# Side-chain swaps in a minibinder against SoxY

The target was the thiosulfate oxidation carrier protein SoxY.

Target sequence: MAGRGGDRDVTRRSMLGAFGAAGVAAVAGGALGLGGVRAAAAQTLGQNEPLDAALKRVFGGRPMKDGSGMVKLDVPLIAENGSVVPVSVEVSTPMTPQSYVKHIYIVADKNRIPIVTRVALTPDSGQAYMGANIRLGETTDVRAVVEQSDGTLLAVKREVKVTVGGCGG

Starting binder sequence: SMEGEANDPEIKIKLDPENDPASVYLLEDGKLKKIAVVEFAFLDKDYYDEDNEYAFEVFLRHINKKTGKVYDVKIRRSN

This is the structural model for those sequences.
């Protein structure tokens, strides 16, 4: 935590980027050994792409079921400033080794990068919940896509009206 | 920069340049158990600012199964 006074622009590079490429390098298999299979981490979660391409890339054409009975997506109806938009997702599924929420994705349909964030959870996470502060470039549907441990995808979406665009604007 | 905060000494957050942007661990019986991973999207991997990323703060809730205590975990990206 010390040393913040010397803020460096390049120090903000994401750790995600560094491992993403290494995922390919884990091809040898034998050297990985332990739970160090780093190649399984998403190499590039977000890409500048149309929504349909993003959904196909990440979800592989798997059907998305209506999550409205199970997934609570909380977003404002109107964001006067799209640079800070609060989102929360809560899923009423129990978190047990036999059945749990494996991933929660936030998707902003009209952002230049539609796949905004992902959390991976385990049964030991306790609550199937995430909150986020996100940026929206324009008025868009915001989706929660929940991947259950059996591979089922549940989705809900709501439109957020944006007065002044934020990131990517 | 990327920062992680948790209000429980048994929760450890690892910002690993070779793995995921943020891994959240629980220290249980002397062993670290990975319980969550947080990833952010950004437009350009080599350049960060508010125009380059679409999520900058993520919150998780952890419930310790043995004690019932609820802990907050925050992962934040900033310029």

All structures and binding outcomes described here were computed, not measured in experiments.

## Trial 1: p.Leu43Lys

Binder Leu43, in a loop, rested against target Ile113. With lysine there, predicted affinity was higher, and this variant became the baseline (the best design so far, on which the next swaps were made). Lys43 kept the contact, presumably through its aliphatic stem, while the binder shifted and its Tyr47 also reached Ile113. A charged tip may suit this loop better than a fully hydrophobic side chain.

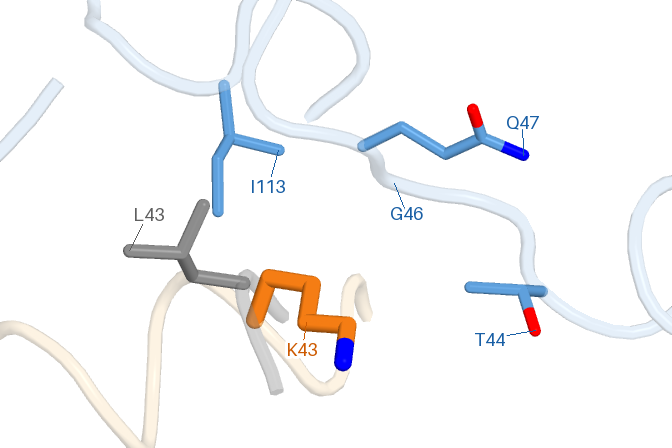
p.Leu43Lys near target Thr44, Gly46, Gln47 and Ile113, with the old side chain gray, the new one orange and target residues blue. Dashes in these pictures mark polar contacts in a single prediction; the text follows the consensus of the predictions, so the two can differ.

## Trial 2: p.Ala55Leu

Ala55, in binder strand 5, only grazed target Asn133 and Arg135. Computed binding was essentially unchanged, and the baseline stood. Leucine made the same marginal contacts, suggesting that it found no pocket to fill.

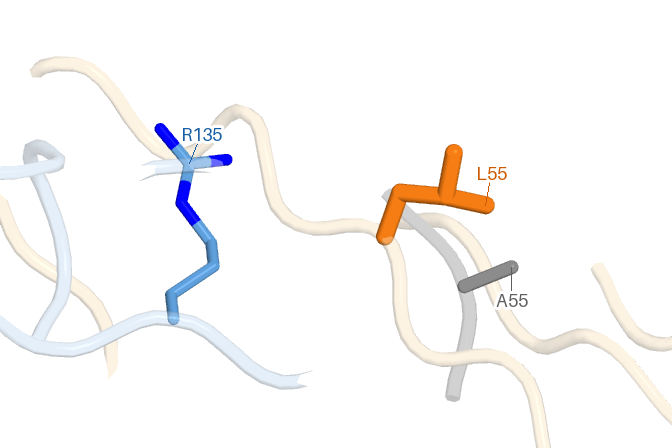
p.Ala55Leu beside target Arg135.

## Trial 3: p.Ser1Asp, p.Asn7Asp and p.Tyr47His

Binder Ser1 (strand 1) and Asn7 (a loop) had no stable target partner, whereas Tyr47 (helix 1) leaned on target Ile113. The combination underperformed in silico and was dropped. None of the new residues held a contact, and binder His62 lost its hydrogen bond to target Ser125. The cost could not be assigned to any single swap.

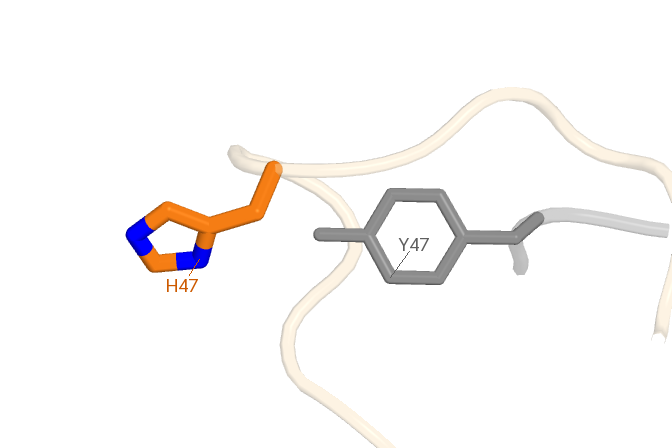
p.Tyr47His, with no target residue near enough to be drawn.

## Trial 4: p.Asn7Lys

Binder Asn7, which made no lasting contact, was changed to lysine. Predicted affinity stayed level, so the swap was not kept. Lys7 did not engage the target either, which probably explains the indifference.

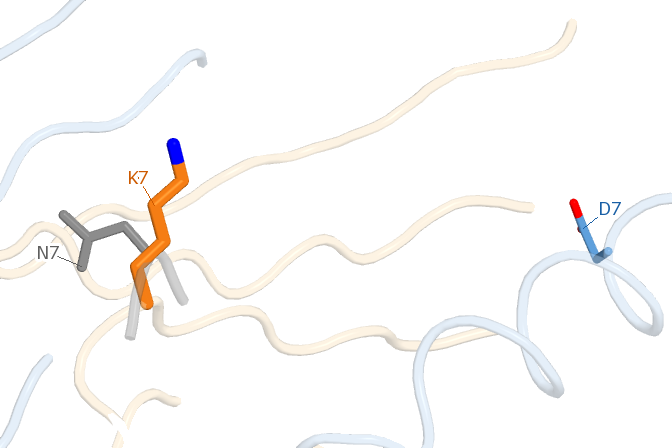
Binder p.Asn7Lys near target Asp7.

## Trial 5: p.Lys14Leu

In binder strand 2, Lys14 lay against target Ala26. The leucine variant performed about like the baseline in silico and was set aside. Leu14 met target Leu32 instead, apparently trading one nonpolar contact for another of similar worth.

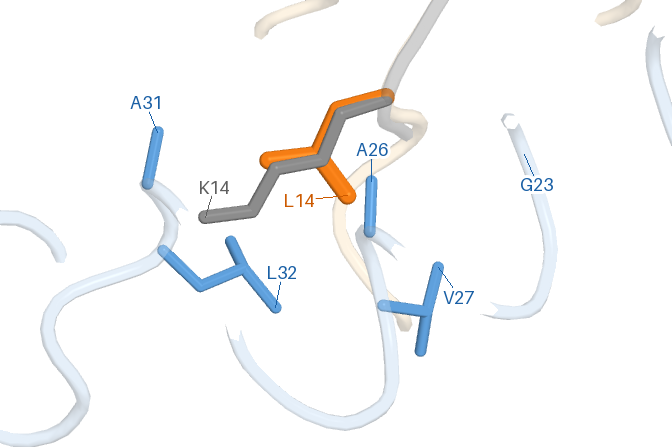
p.Lys14Leu among target Gly23, Ala26, Val27, Ala31 and Leu32.

## Trial 6: p.Tyr47Ile, p.Tyr48Asp and p.Ala55Asp

Binder Tyr47 contacted target Ile113, its helix neighbor Tyr48 skimmed target Cys167 to Gly169, and binder Ala55 brushed target Asn133 and Arg135. Together the swaps were expected neither to help nor to hurt, and none was retained. Ile47 and Asp55 had no stable partners, and Asp48 just reached target Arg112. The three original side chains therefore seemed dispensable.

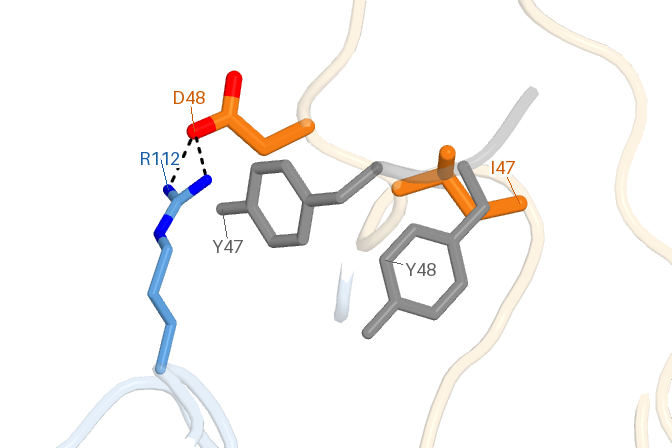
p.Tyr47Ile and p.Tyr48Asp with target Arg112.

## Trial 7: p.Tyr48Asp, p.Ala55Asp and p.Val58Thr

The same two aspartates were combined with a swap at binder Val58, which nestled against target Thr117 and Met130 from strand 5. Computed binding went down, leaving the baseline in place. Neither aspartate held a contact, and Thr58 made only glancing ones with target Thr117, Val119 and Met130 to Ala132. Because the aspartates had been tolerated in trial 6, a hydroxyl on this largely nonpolar patch was the likeliest cause, although the threonine was never tested alone.

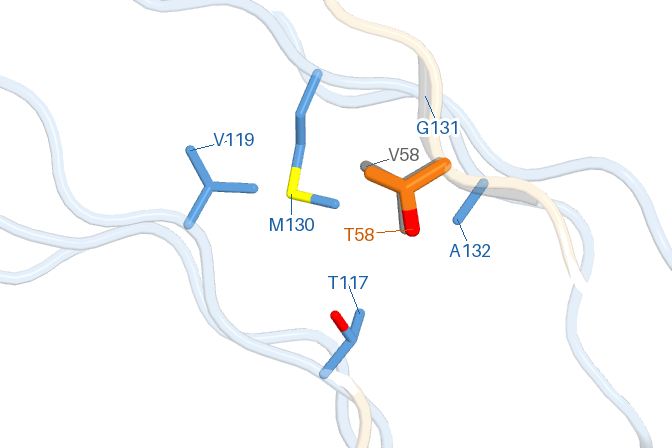
p.Val58Thr facing target Thr117, Val119, Met130, Gly131 and Ala132.

## Trial 8: p.Pro9Asn

Pro9 sat in a binder loop without a regular target partner. Asparagine left predicted affinity about where it was and was not adopted. It formed no persistent contact either, so proline's rigidity seemed unimportant here.

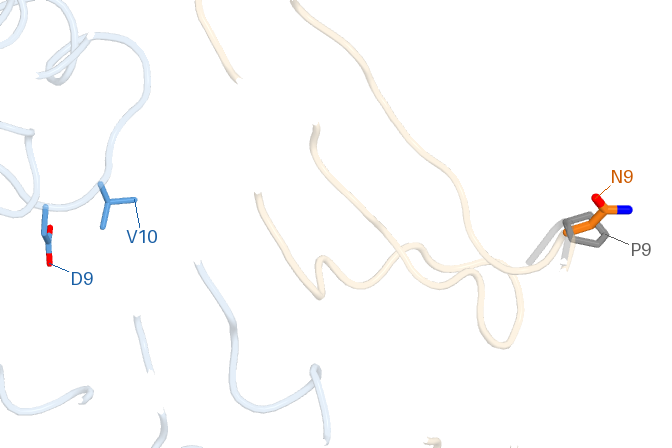
Binder p.Pro9Asn near target Asp9 and Val10.

## Trial 9: p.Phe59Asp

Phe59, in binder strand 5, shared a backbone hydrogen bond with target Gly131 and covered both Gly131 and Ala132. Predicted affinity was lower with aspartate, and the swap was discarded. Asp59 preserved the Gly131 interactions but lost Ala132. Such small residues leave a flat surface that an aromatic ring can shield, and a short carboxylate that prefers water was probably a poor substitute.

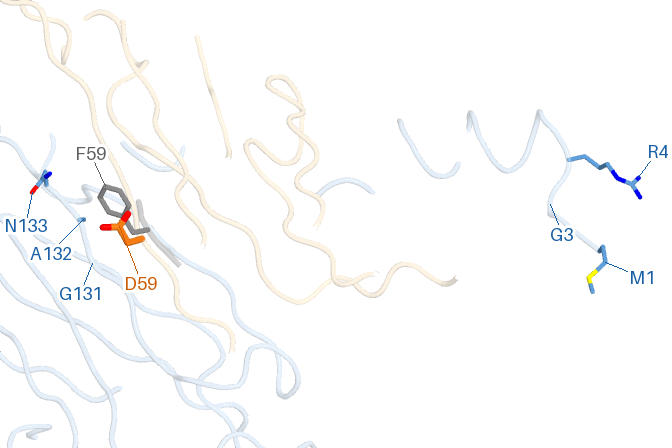
p.Phe59Asp with target Gly131, Ala132, Asn133 and N-terminal residues including Arg4.

## Trial 10: p.Ala55Gln

Binder Ala55, at the fringe of target Asn133 and Arg135, became glutamine. Computed binding hardly moved, and alanine was retained. Gln55 touched Asn133 only lightly. As with leucine, the added length seemed to find little to grip.

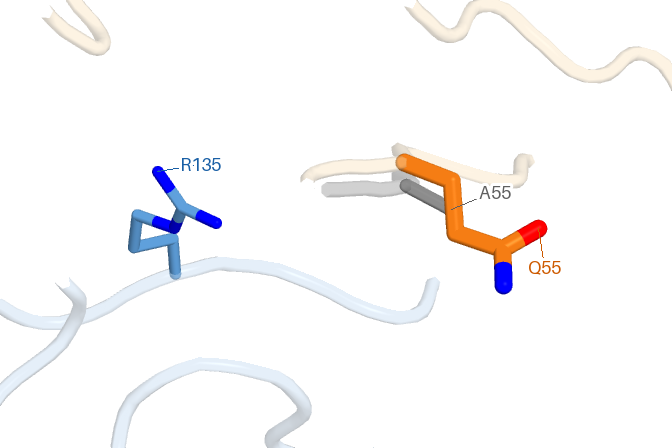
p.Ala55Gln beside target Arg135.

## Trial 11: p.His62Phe

His62, late in binder strand 5, was hydrogen-bonded to the backbone of target Ser125. The phenylalanine variant outperformed the baseline in silico and replaced it. Phe62 pressed against Ser125, and the repositioned binder gained backbone hydrogen bonds from its Ile35 to target Thr122 and from its Ala41 to target Gly46. A nonpolar ring is cheaper to bury than histidine, which, with the new backbone pairing, may have outweighed the lost bond.

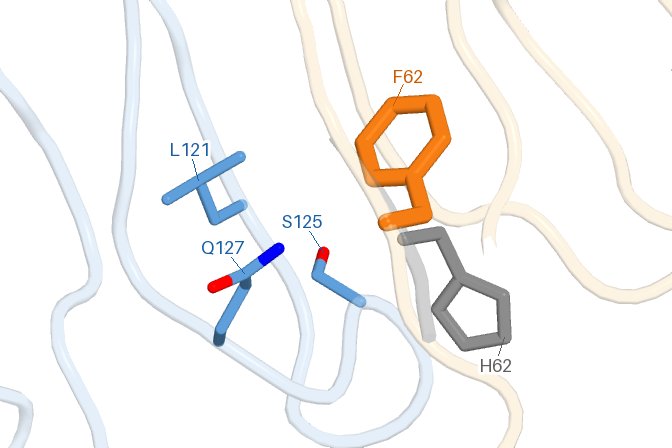
p.His62Phe next to target Leu121, Ser125 and Gln127.

## Trial 12: p.Asn52Glu

Binder loop residue Asn52 touched target Cys167 and hydrogen-bonded to its backbone. Predicted affinity was similar with glutamate, and the baseline held. Glu52 stayed against Cys167 and exchanged the hydrogen bond for a salt bridge to target Arg135, plausibly an even trade.

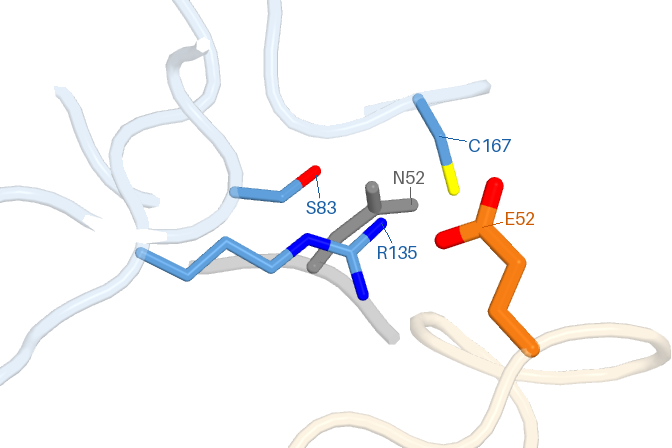
p.Asn52Glu with target Ser83, Arg135 and Cys167.

## Trial 13: p.Glu39Tyr, p.Tyr54Leu and p.Phe56Met

Glu39, in binder strand 4, formed a salt bridge with target Arg118. In strand 5, Tyr54 hydrogen-bonded to target Arg135, while Phe56 spanned target Val84 and Asn133 to Arg135. Computed binding remained comparable, and the swaps were not carried forward. Tyr39 kept the backbone pairing and lay along Arg118, Leu54 touched Arg135 without hydrogen bonds, and Met56 moved to target Val116 and Thr117. New packing may have offset the lost polar interactions.

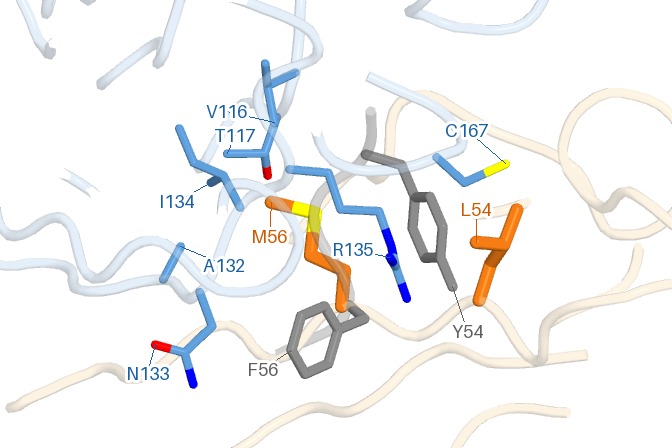
p.Phe56Met and p.Tyr54Leu near target Val116, Thr117 and Ala132 to Arg135.

## Trial 14: p.Glu53Asn, p.Phe56Ile and p.Ile63His

Binder loop residue Glu53 contacted target Asn111, Arg112 and Gly137. In strand 5, Phe56 covered the patch around target Ile134, and Ile63 paired with the backbone of target Ser125 while touching Gly126 and Gln127. The variant roughly matched the baseline in silico and did not replace it. Asn53 disengaged, Ile56 made only faint contacts, and His63 reproduced those of isoleucine. Added packing of binder Val58 and Leu60 against target Met130 may have compensated.

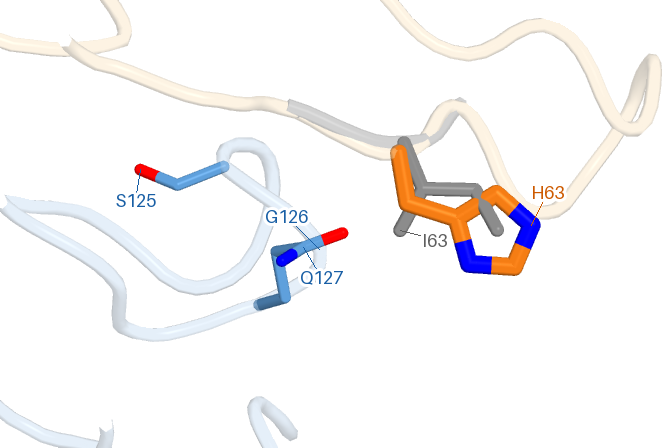
p.Ile63His alongside target Ser125, Gly126 and Gln127.

## Trial 15: p.Phe56Ile

Binder Phe56, with its contacts to target Val84 and Asn133 to Arg135, was next changed alone. No clear difference in predicted affinity followed, and the baseline was kept. Ile56 merely grazed target Val116 and Asn133, but binder Val58 and Leu60 again settled onto target Met130. The strand seemed able to redistribute its packing when the ring was removed.

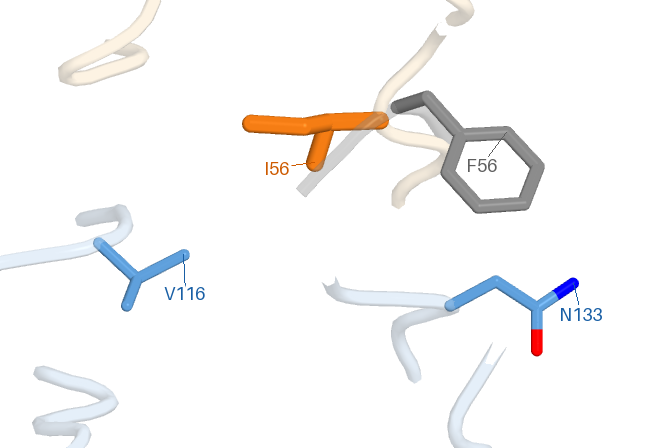
p.Phe56Ile with target Val116 and Asn133.

## Trial 16: p.Pro21Lys, p.Phe42Pro and p.Phe56Ile

The same swap at binder Phe56 was joined by swaps at Pro21 (strand 3) and Phe42 (a loop), neither of which had a consistent target contact. Computed binding went up, and all three entered the baseline. Lys21 brushed target Ala42, Pro42 sat against target Thr44 and Gly46, and Ile56 met target Val116. Binder Asp44 also gained a salt bridge to target Arg112. Since isoleucine alone had been neutral, the gain probably required at least one of the other swaps, perhaps through a reshaped loop.

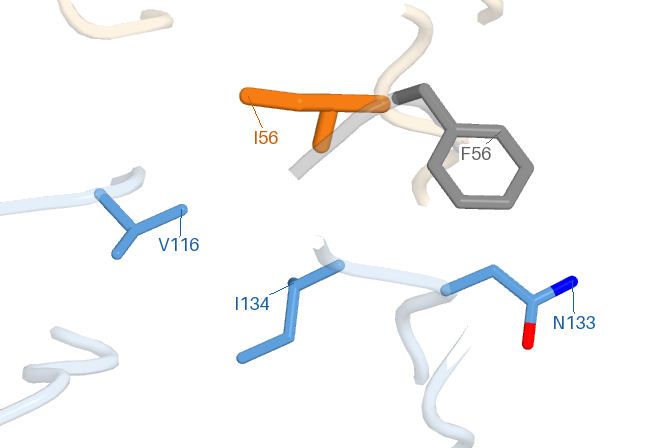
p.Phe56Ile with target Val116, Asn133 and Ile134.

## Trial 17: p.Pro42Gln

Binder Pro42, resting on target Thr44 and Gly46, was replaced by glutamine. The swap was expected to make little difference, and proline stayed. Gln42 touched target Thr44 and Gln47 and formed a backbone hydrogen bond with Gly46. Contact with this target loop evidently did not require proline's ring.

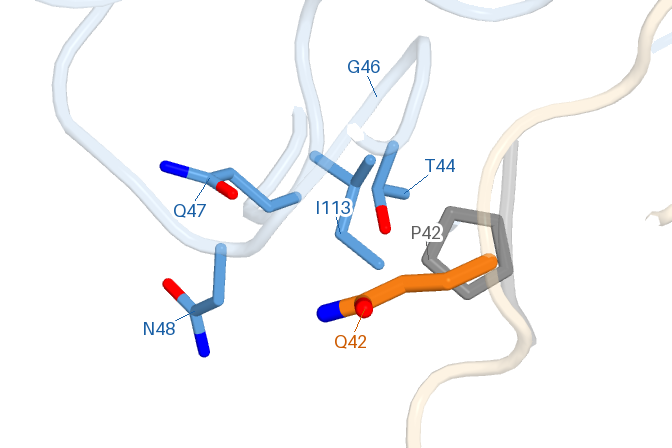
p.Pro42Gln near target Thr44, Gly46, Gln47, Asn48 and Ile113.

## The resulting design

The best design came from trial 16 and carried p.Pro21Lys, p.Phe42Pro, p.Leu43Lys, p.Phe56Ile and p.His62Phe. Its predicted affinity was far higher than that of the start, and its interface was modelled with confidence.

Final binder sequence: SMEGEANDPEIKIKLDPENDKASVYLLEDGKLKKIAVVEFAPKDKDYYDEDNEYAIEVFLRFINKKTGKVYDVKIRRSN

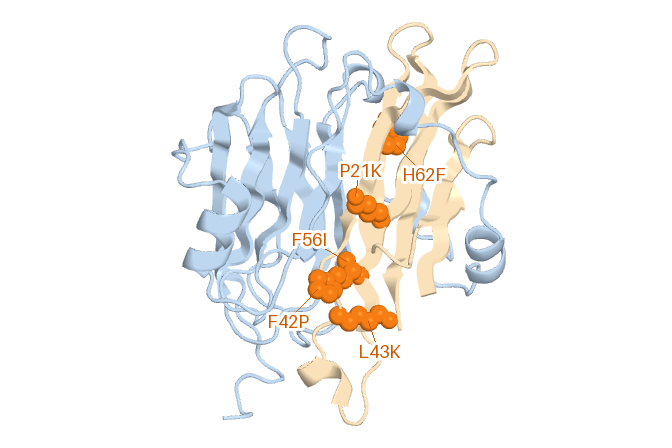
The final complex, with the target pale blue, the binder pale orange and side chains that differ from the start as orange spheres.

## What SoxY wants from a binder

The predictions favored an interface built on backbone pairing. Binder Val37, Glu39 and Ala41 ran along target Val116 to Ala120, while binder Glu57, Phe59 and Ile63 paired with target Asn133, Gly131 and Ser125.

Along binder strand 5, they favored nonpolar side chains: valine at 58 and leucine at 60 near target Met130, phenylalanine at 59 over target Gly131 and Ala132, and phenylalanine rather than histidine at 62. In the binder loop after strand 4, lysine was preferred to leucine at 43, and either proline or glutamine at 42 reached target Thr44. Binder position 56 accepted phenylalanine or isoleucine, and larger side chains at 55 brought no predicted benefit.

The changes to avoid, by these predictions, were aspartate at binder position 59 and, less certainly, threonine at 58, both of which put a polar group on a largely nonpolar target surface.